# Shaping a nanobody against a Prevotella transglycosylase

The starting design is a nanobody (VHH) that rests mainly its CDR2 and CDR3 loops against helices and loops of the target, a transglycosylase SLT domain-containing protein from Prevotella. All structures and binding effects here are computed, not measured.

Target: MMLAFVSTGANAANENDDFDWSPVVDAIIHVESRGNANARNGQYVGVLQMSPTVVKAVNQILKQKGLKRRFSLADRYSVSKSREMFEIFMSYYNPNNSIEKAIRMWKGGTGYSIRATQKYFRKVMQHIDFD

Starting design: QVQLVESGGGLVQAGGSLRLSCAASGYTVSDYYNGWYRQAPGKERELVAGIFPDGTLTYYADSVKGRFTISRDNAKNTVYLQMNSLKPEDTAVYYCAADRLTGYGPPYWGQGTQVTVSS

Backbone model:
Amino acid sequence: MMLAFVSTGANAANENDDFDWSPVVDAIIHVESRGNANARNGQYVGVLQMSPTVVKAVNQILKQKGLKRRFSLADRYSVSKSREMFEIFMSYYNPNNSIEKAIRMWKGGTGYSIRATQKYFRKVMQHIDFD
Amino acid sequence: QVQLVESGGGLVQAGGSLRLSCAASGYTVSDYYNGWYRQAPGKERELVAGIFPDGTLTYYADSVKGRFTISRDNAKNTVYLQMNSLKPEDTAVYYCAADRLTGYGPPYWGQGTQVTVSS
């Protein structure tokens, strides 16, 4: 397994604003919903299976940045808006753009356990297509 | 083994103040979204205030903005809600909660503390 540890180059926080999350988000979408934008599991909705709390977090991040843009709970059904929310969330909670942290945090929260997220992390890594 | 224990509720006259405490164990409060919710009789539980893991990002419902302040003490692993200028419509059971923010599973909840504001 050549991809057990994917390392991106080390940069100062937020210096790489053009980091491409697409391969990672595509893999998470596959694992979470198989790409079904209408997927619903209790309070978790859409391709990324977002909770309402993630939407709240994104909106508070935008507010702290002085931006007026806000997302609604219904925006979780939009693939493009879900991707935007993922990237906004990661810009604040994962400023070093760590792929491993993004995957583990999506499953286990900002205080995730490596052990508790290991099966999920391996599953998502298997679906990442870097080209 | 996560536990959240609310205290500080009680009966207070309109215009008064109360400070609620939520003592947490089994998790570190700075790793989670910690919120105060309230539920009045016949109404759905609503989020009143929240504090995000970084400690500076906060949320307040419009009905309490300017009157209520959420804070935390990381050394005591405790979340607070300072409630000023209380109104009879603030009467409810107040619950503290901890949410992973992302990830699966319901929030952790306390057992609640009654706040009653008399006119």
């Amino acid at each position: 397994m050549m991809l057990a540890f994917v390392s991106t180059g080390a940069n100062a926080a937020n210096e790489n604003d053009d980091f491409d999350w697409s391969p990672v988000v595509d893999a998470i979408i596959h694992v979470e919903s198989r790409g079904n934008a209408n997927a619903r599991n209790g309070q978790y909705v859409g391709v990324l299976q977002m909770s309402p709390t993630v939407v709240k977090a994104v909106n508070q991040i935008l507010k702290q940045k002085g931006l007026k843009r806000r997302f609604s709970l219904a925006d979780r059904y939009s693939v493009s808006k879900s991707r935007e929310m993922f990237e906004i969330f990661m810009s604040y909670y994962n400023p070093n753009n760590s792929i491993e942290k993004a995957i583990r945090m999506w499953k286990g929260g900002t205080g995730y356990s490596i052990r508790a997220t290991q099966k999920y992390f391996r599953k998502v890594m298997q679906h990442i297509d870097f080209d | 083994q996560v536990q959240l224990v609310e205290s500080g509720g009680g009966l207070v006259q309109a215009g008064g103040s109360l400070r609620l405490s939520c003592a947490a164990s089994g998790y570190t409060v700075s790793d989670y979204y910690n919120g105060w919710y309230r539920q009045a009789p016949g109404k759905e539980r609503e989020l009143v205030a929240g504090i995000f893991p970084d400690g500076t990002l906060t949320y307040y419902a419009d009905s309490v903005k300017g009157r209520f302040t959420i804070s935390r003490d990381n050394a005591k692993n405790t979340v607070y809600l300072q409630m000023n200028s209380l109104k009879p419509e603030d009467t409810a059971v107040y619950y503290c909660a901890a949410d992973r923010l992302t990830g699966y599973g319901p929030p952790y909840w306390g057992q609640g503390t009654q706040v009653t504001v008399s006119s």

Numbering runs sequentially along each chain, without an antibody scheme. CDR2 lies against target Ala57, Gln60, Tyr92 and Tyr93, while CDR3 reaches target Thr53, Phe89 and Trp106. Each design modifies the parent, the best design so far.

## The CDR2 and CDR3 contacts

Q: What do L101I and P107M do? In CDR3, Leu101 touches target Thr53, Phe89, Tyr93 and Thr110; Pro107 has no lasting contact.

A: Predicted affinity is higher, and both are kept. Ile101 meets target Thr53, Val54 and Phe89, and its backbone hydrogen-bonds to Ser51. Met107 finds no steady partner, so isoleucine's branched shape is the likelier cause.

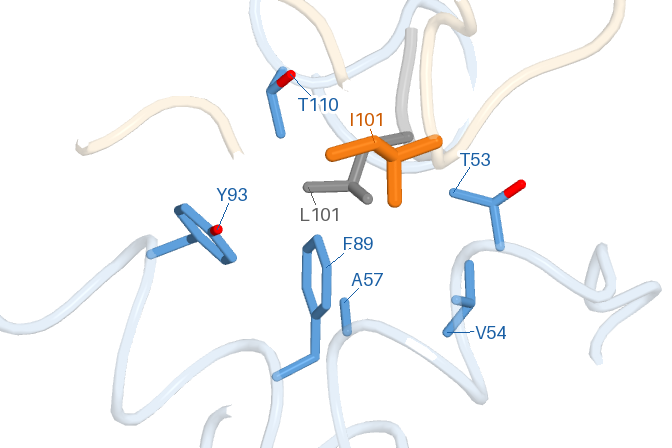
L101I, with the old side chain gray, the new orange, and target residues including Val54 and Phe89 blue. Throughout, dashed lines are the polar contacts of just the one model drawn; some don't hold up in repeat predictions, and the text doesn't count them.

Q: How do T56S and T102W fare? Binder Thr56 hydrogen-bonds to target Gln64 and Tyr92; binder Thr102 touches target Phe89 and Trp106 and bonds to Met105's backbone.

A: This design is far inferior by the score and cannot be placed reliably. Tryptophan may be too bulky, though either replacement could be responsible.

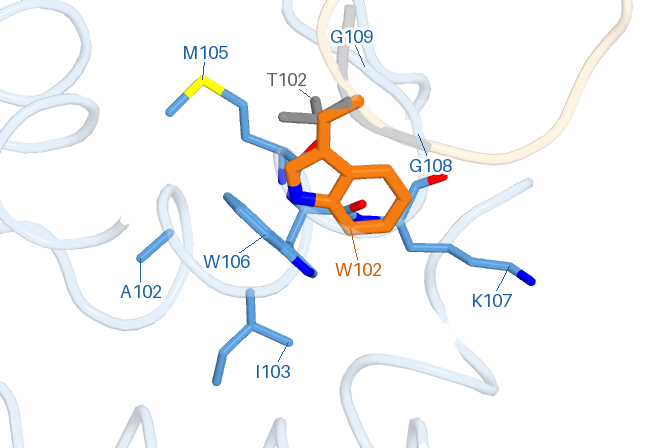
T102W laid onto the parent's pose, near target Met105 and Trp106.

Q: What follows from D54R and P106E? In CDR2, Asp54 touches and hydrogen-bonds to target Tyr92; CDR3's Pro106 makes no persistent contact.

A: The modelled interaction gets stronger, and both carry forward. Arg54 lies against target Tyr93 and bonds to the Tyr92 and Tyr93 backbones, despite the like charge of nearby target Lys101. Its long, hydrogen-donating side chain probably suits these carbonyls; Glu106 has no steady contact.

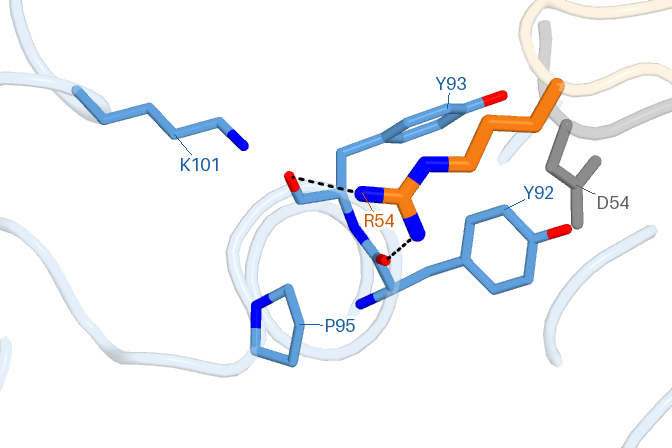
D54R beside target Tyr92, Tyr93 and Lys101.

Q: What about F52L with T102S? Binder Phe52 covers target Lys56, Ala57 and Gln60; binder Thr102 meets target Phe89, Trp106 and the Met105 and Gly109 backbones.

A: Predicted affinity is much lower, and no dependable pose emerges. Both side chains shrink, perhaps leaving gaps.

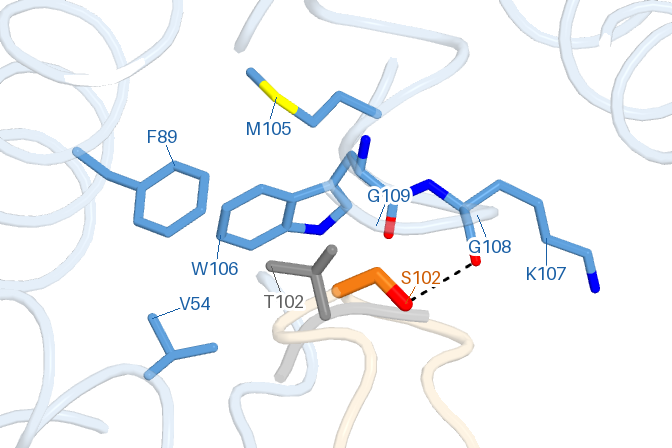
T102S near target Phe89, Met105 and Trp106.

Q: How do R54D and I101V compare with the parent? Binder Arg54 engages target Tyr92 and Tyr93; binder Ile101 touches target Thr53, Val54 and Phe89.

A: They are predicted to weaken binding greatly. Val101 keeps the same partners, but Asp54 contacts only target Tyr92, and binder Pro53 loses its backbone bond to target Tyr93. Losing these Tyr93 contacts may matter, as may valine's smaller size.

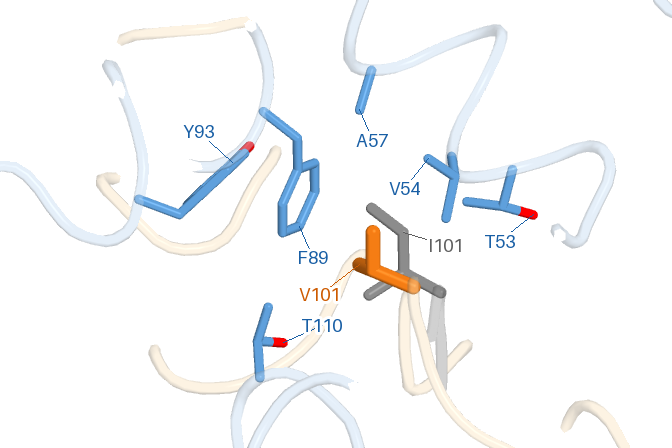
I101V among target Thr53, Val54 and Phe89.

## Around target Tyr44 and Gln60

Q: What do Y59H and Y104G do? In CDR2, Tyr59 rests on target Gln60; CDR3's Tyr104 now only grazes target Tyr44 and Lys107.

A: The design is superior by the score and becomes the parent. His59 reaches target Lys56 as well as Gln60, while Gly104 brushes target Tyr44. The added contact or the removal of an underused ring could explain the gain.

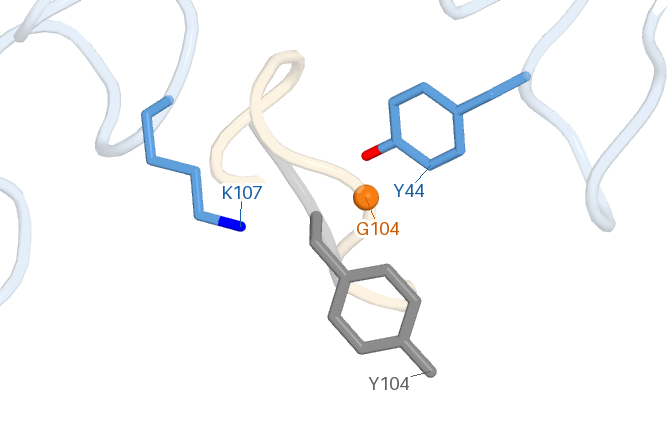
Y104G beside target Tyr44 and Lys107.

Q: What happens with I101L and G104Y? Binder Ile101 sits against target Thr53, Val54 and Phe89; binder Gly104 skims target Tyr44.

A: The modelled interaction gets weaker. Leu101 trades target Val54 for Ala57 and Tyr93, and Tyr104 hydrogen-bonds to target Glu32. Binder Arg100 leaves target Gly108 and Gly109, so the new contacts may come at the cost of CDR3's overall fit.

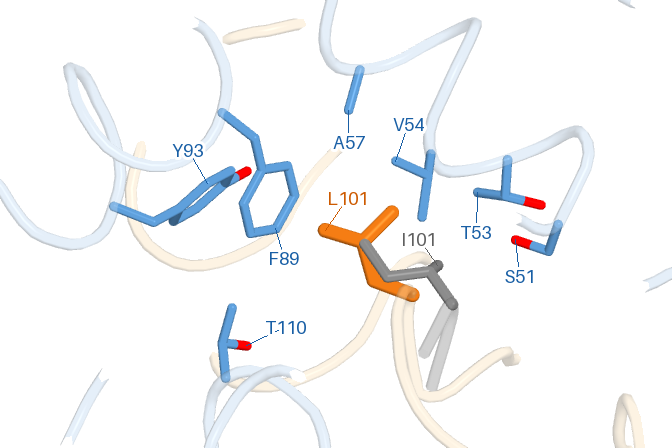
I101L near target Val54, Ala57, Phe89 and Tyr93.

Q: How do F52Y and R100S fare? Binder Phe52 contacts target Lys56, Ala57 and Gln60; binder Arg100 lies along target Gly108 and Gly109.

A: By the model, this design is far less likely to bind, and its placement is uncertain. The added hydroxyl may not fit, or serine may be too short to reach the loop.

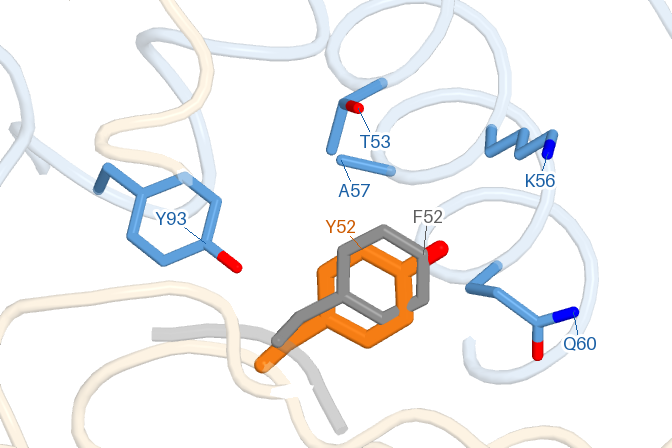
F52Y facing target Lys56, Ala57 and Gln60.

Q: What about L57Y with G104M? Binder Leu57 nestles among target Gln60, Ile61, Gln64 and Tyr92; binder Gly104 hardly reaches target Tyr44.

A: Predicted affinity is much lower. Met104 rests on target Tyr44, but Tyr57 loses target Ile61, and binder Pro53, Arg54 and His59 each lose a contact. The larger ring may unseat CDR2.

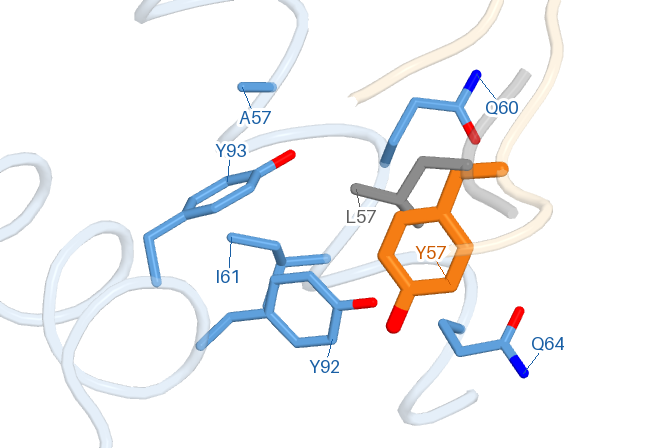
L57Y among target Gln60, Ile61, Gln64 and Tyr92.

## Around target Tyr93 and the Thr110 loop

Q: What does P53Y do alone? In CDR2, Pro53 touches target Tyr93 and Thr110, and its backbone bonds to Tyr93.

A: It is predicted to weaken binding sharply, leaving no reliable pose. This spot probably needs proline's compactness or its constrained backbone.

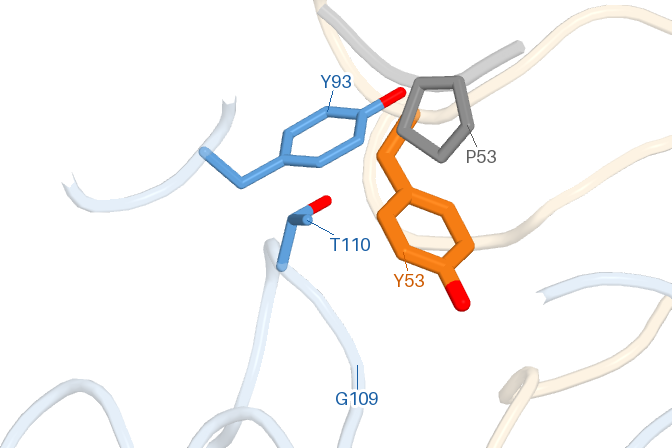
P53Y beside target Tyr93 and Thr110.

Q: What follows from R100W and I101Y? Binder Arg100 contacts target Gly108 and Gly109; binder Ile101 contacts target Thr53, Val54 and Phe89.

A: The design is far inferior by the score, with no settled placement. Two large rings may crowd CDR3.

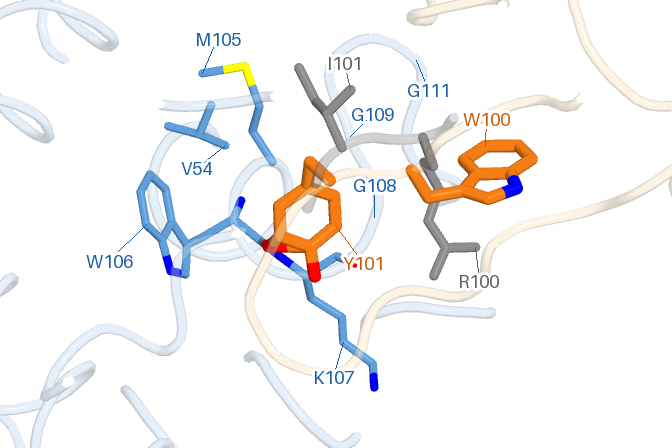
R100W and I101Y near target Val54, Trp106 and Gly108.

Q: How do T102N and G104L fare? Binder Thr102 touches target Trp106 and bonds to the Met105 and Gly109 backbones; binder Gly104 brushes target Tyr44.

A: The modelled interaction gets much weaker, and its geometry is unclear. Asparagine may fail to reproduce threonine's bonds, though leucine could also contribute.

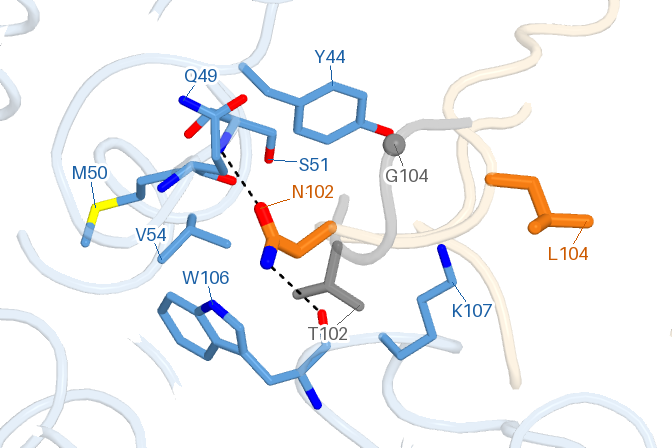
T102N and G104L near target Tyr44, Val54 and Trp106.

Q: What does P53W do where binder Pro53 meets target Tyr93 and Thr110?

A: Predicted affinity is far lower, without a trustworthy pose. As with tyrosine, excess bulk or lost backbone rigidity is the likely cause.

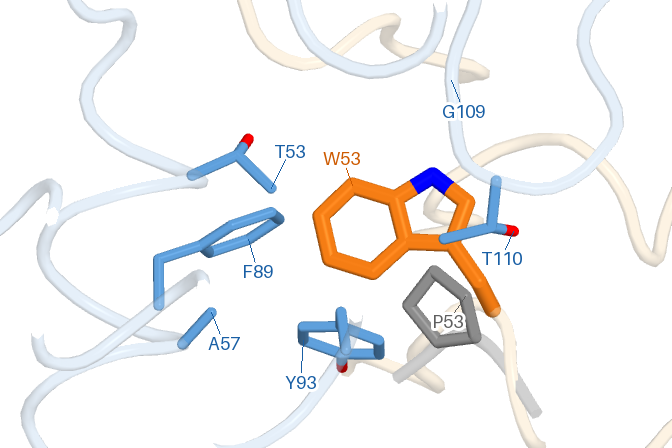
P53W near target Phe89, Tyr93 and Thr110.

## Along the target's Lys56 helix

Q: What about F52S with I101T? Binder Phe52 covers target Lys56, Ala57 and Gln60; binder Ile101 covers target Thr53, Val54 and Phe89.

A: The model finds this design much less likely to bind and cannot position it confidently. Small polar side chains probably sacrifice hydrophobic packing.

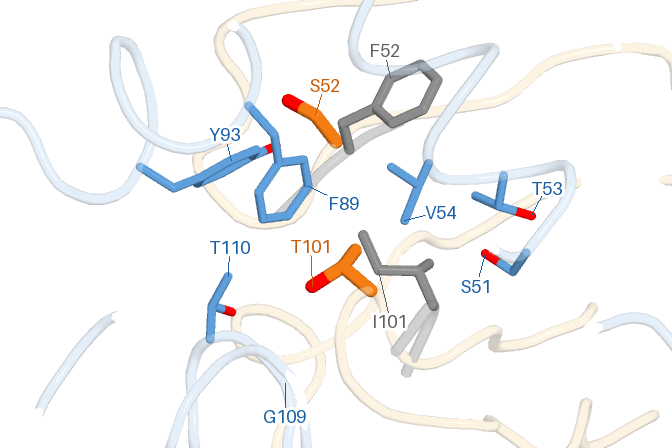
F52S and I101T laid onto the parent's pose, near target Thr53, Val54 and Phe89.

Q: What does H59E do? Binder His59 touches target Lys56 and Gln60.

A: It is predicted to strengthen binding and is kept. Glu59 forms a salt bridge with target Lys56, which also gains a hydrogen bond from binder Tyr33. Pairing opposite charges is the likely benefit.

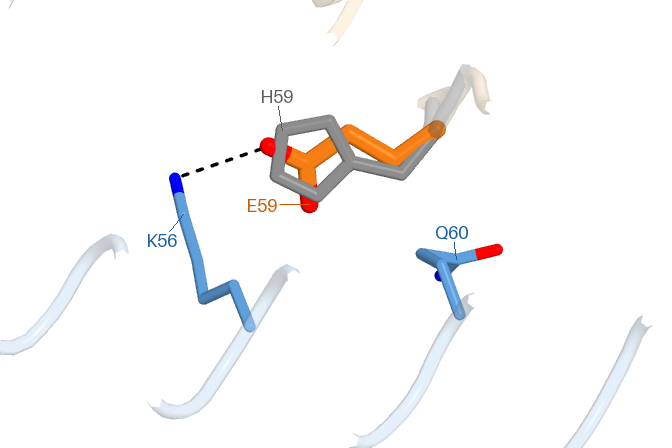
H59E beside target Lys56 and Gln60.

## What this target wants

The best design carries D54R, Y59E, L101I, Y104G, P106E and P107M. It is far superior to the start by the score, with a confidently predicted interface.

Final design: QVQLVESGGGLVQAGGSLRLSCAASGYTVSDYYNGWYRQAPGKERELVAGIFPRGTLTEYADSVKGRFTISRDNAKNTVYLQMNSLKPEDTAVYYCAADRITGGGEMYWGQGTQVTVSS

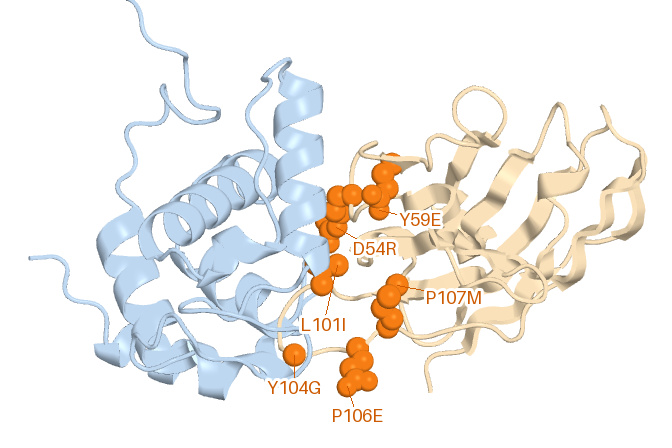
The final complex, with the target pale blue, the binder pale orange and side chains that differ from the start as orange spheres.

In CDR2, the predictions favor hydrophobic Phe52 and Leu57 against the target's helices, compact Pro53, long hydrogen-donating Arg54, and acidic Glu59 opposite target Lys56. In CDR3, they favor Arg100 along the target's glycines, branched hydrophobic Ile101, small hydrogen-bonding Thr102 and glycine at 104. Only binder positions 53 and 59 are tested alone, so the other preferences are less certain.

The predictions disfavor large rings at binder position 53 and, in paired replacements, at 57 and 100 to 102. Designs that shrink binder Phe52, Ile101 or Thr102 also fare poorly in the model, suggesting that matching shape and charge matters more than adding bulk.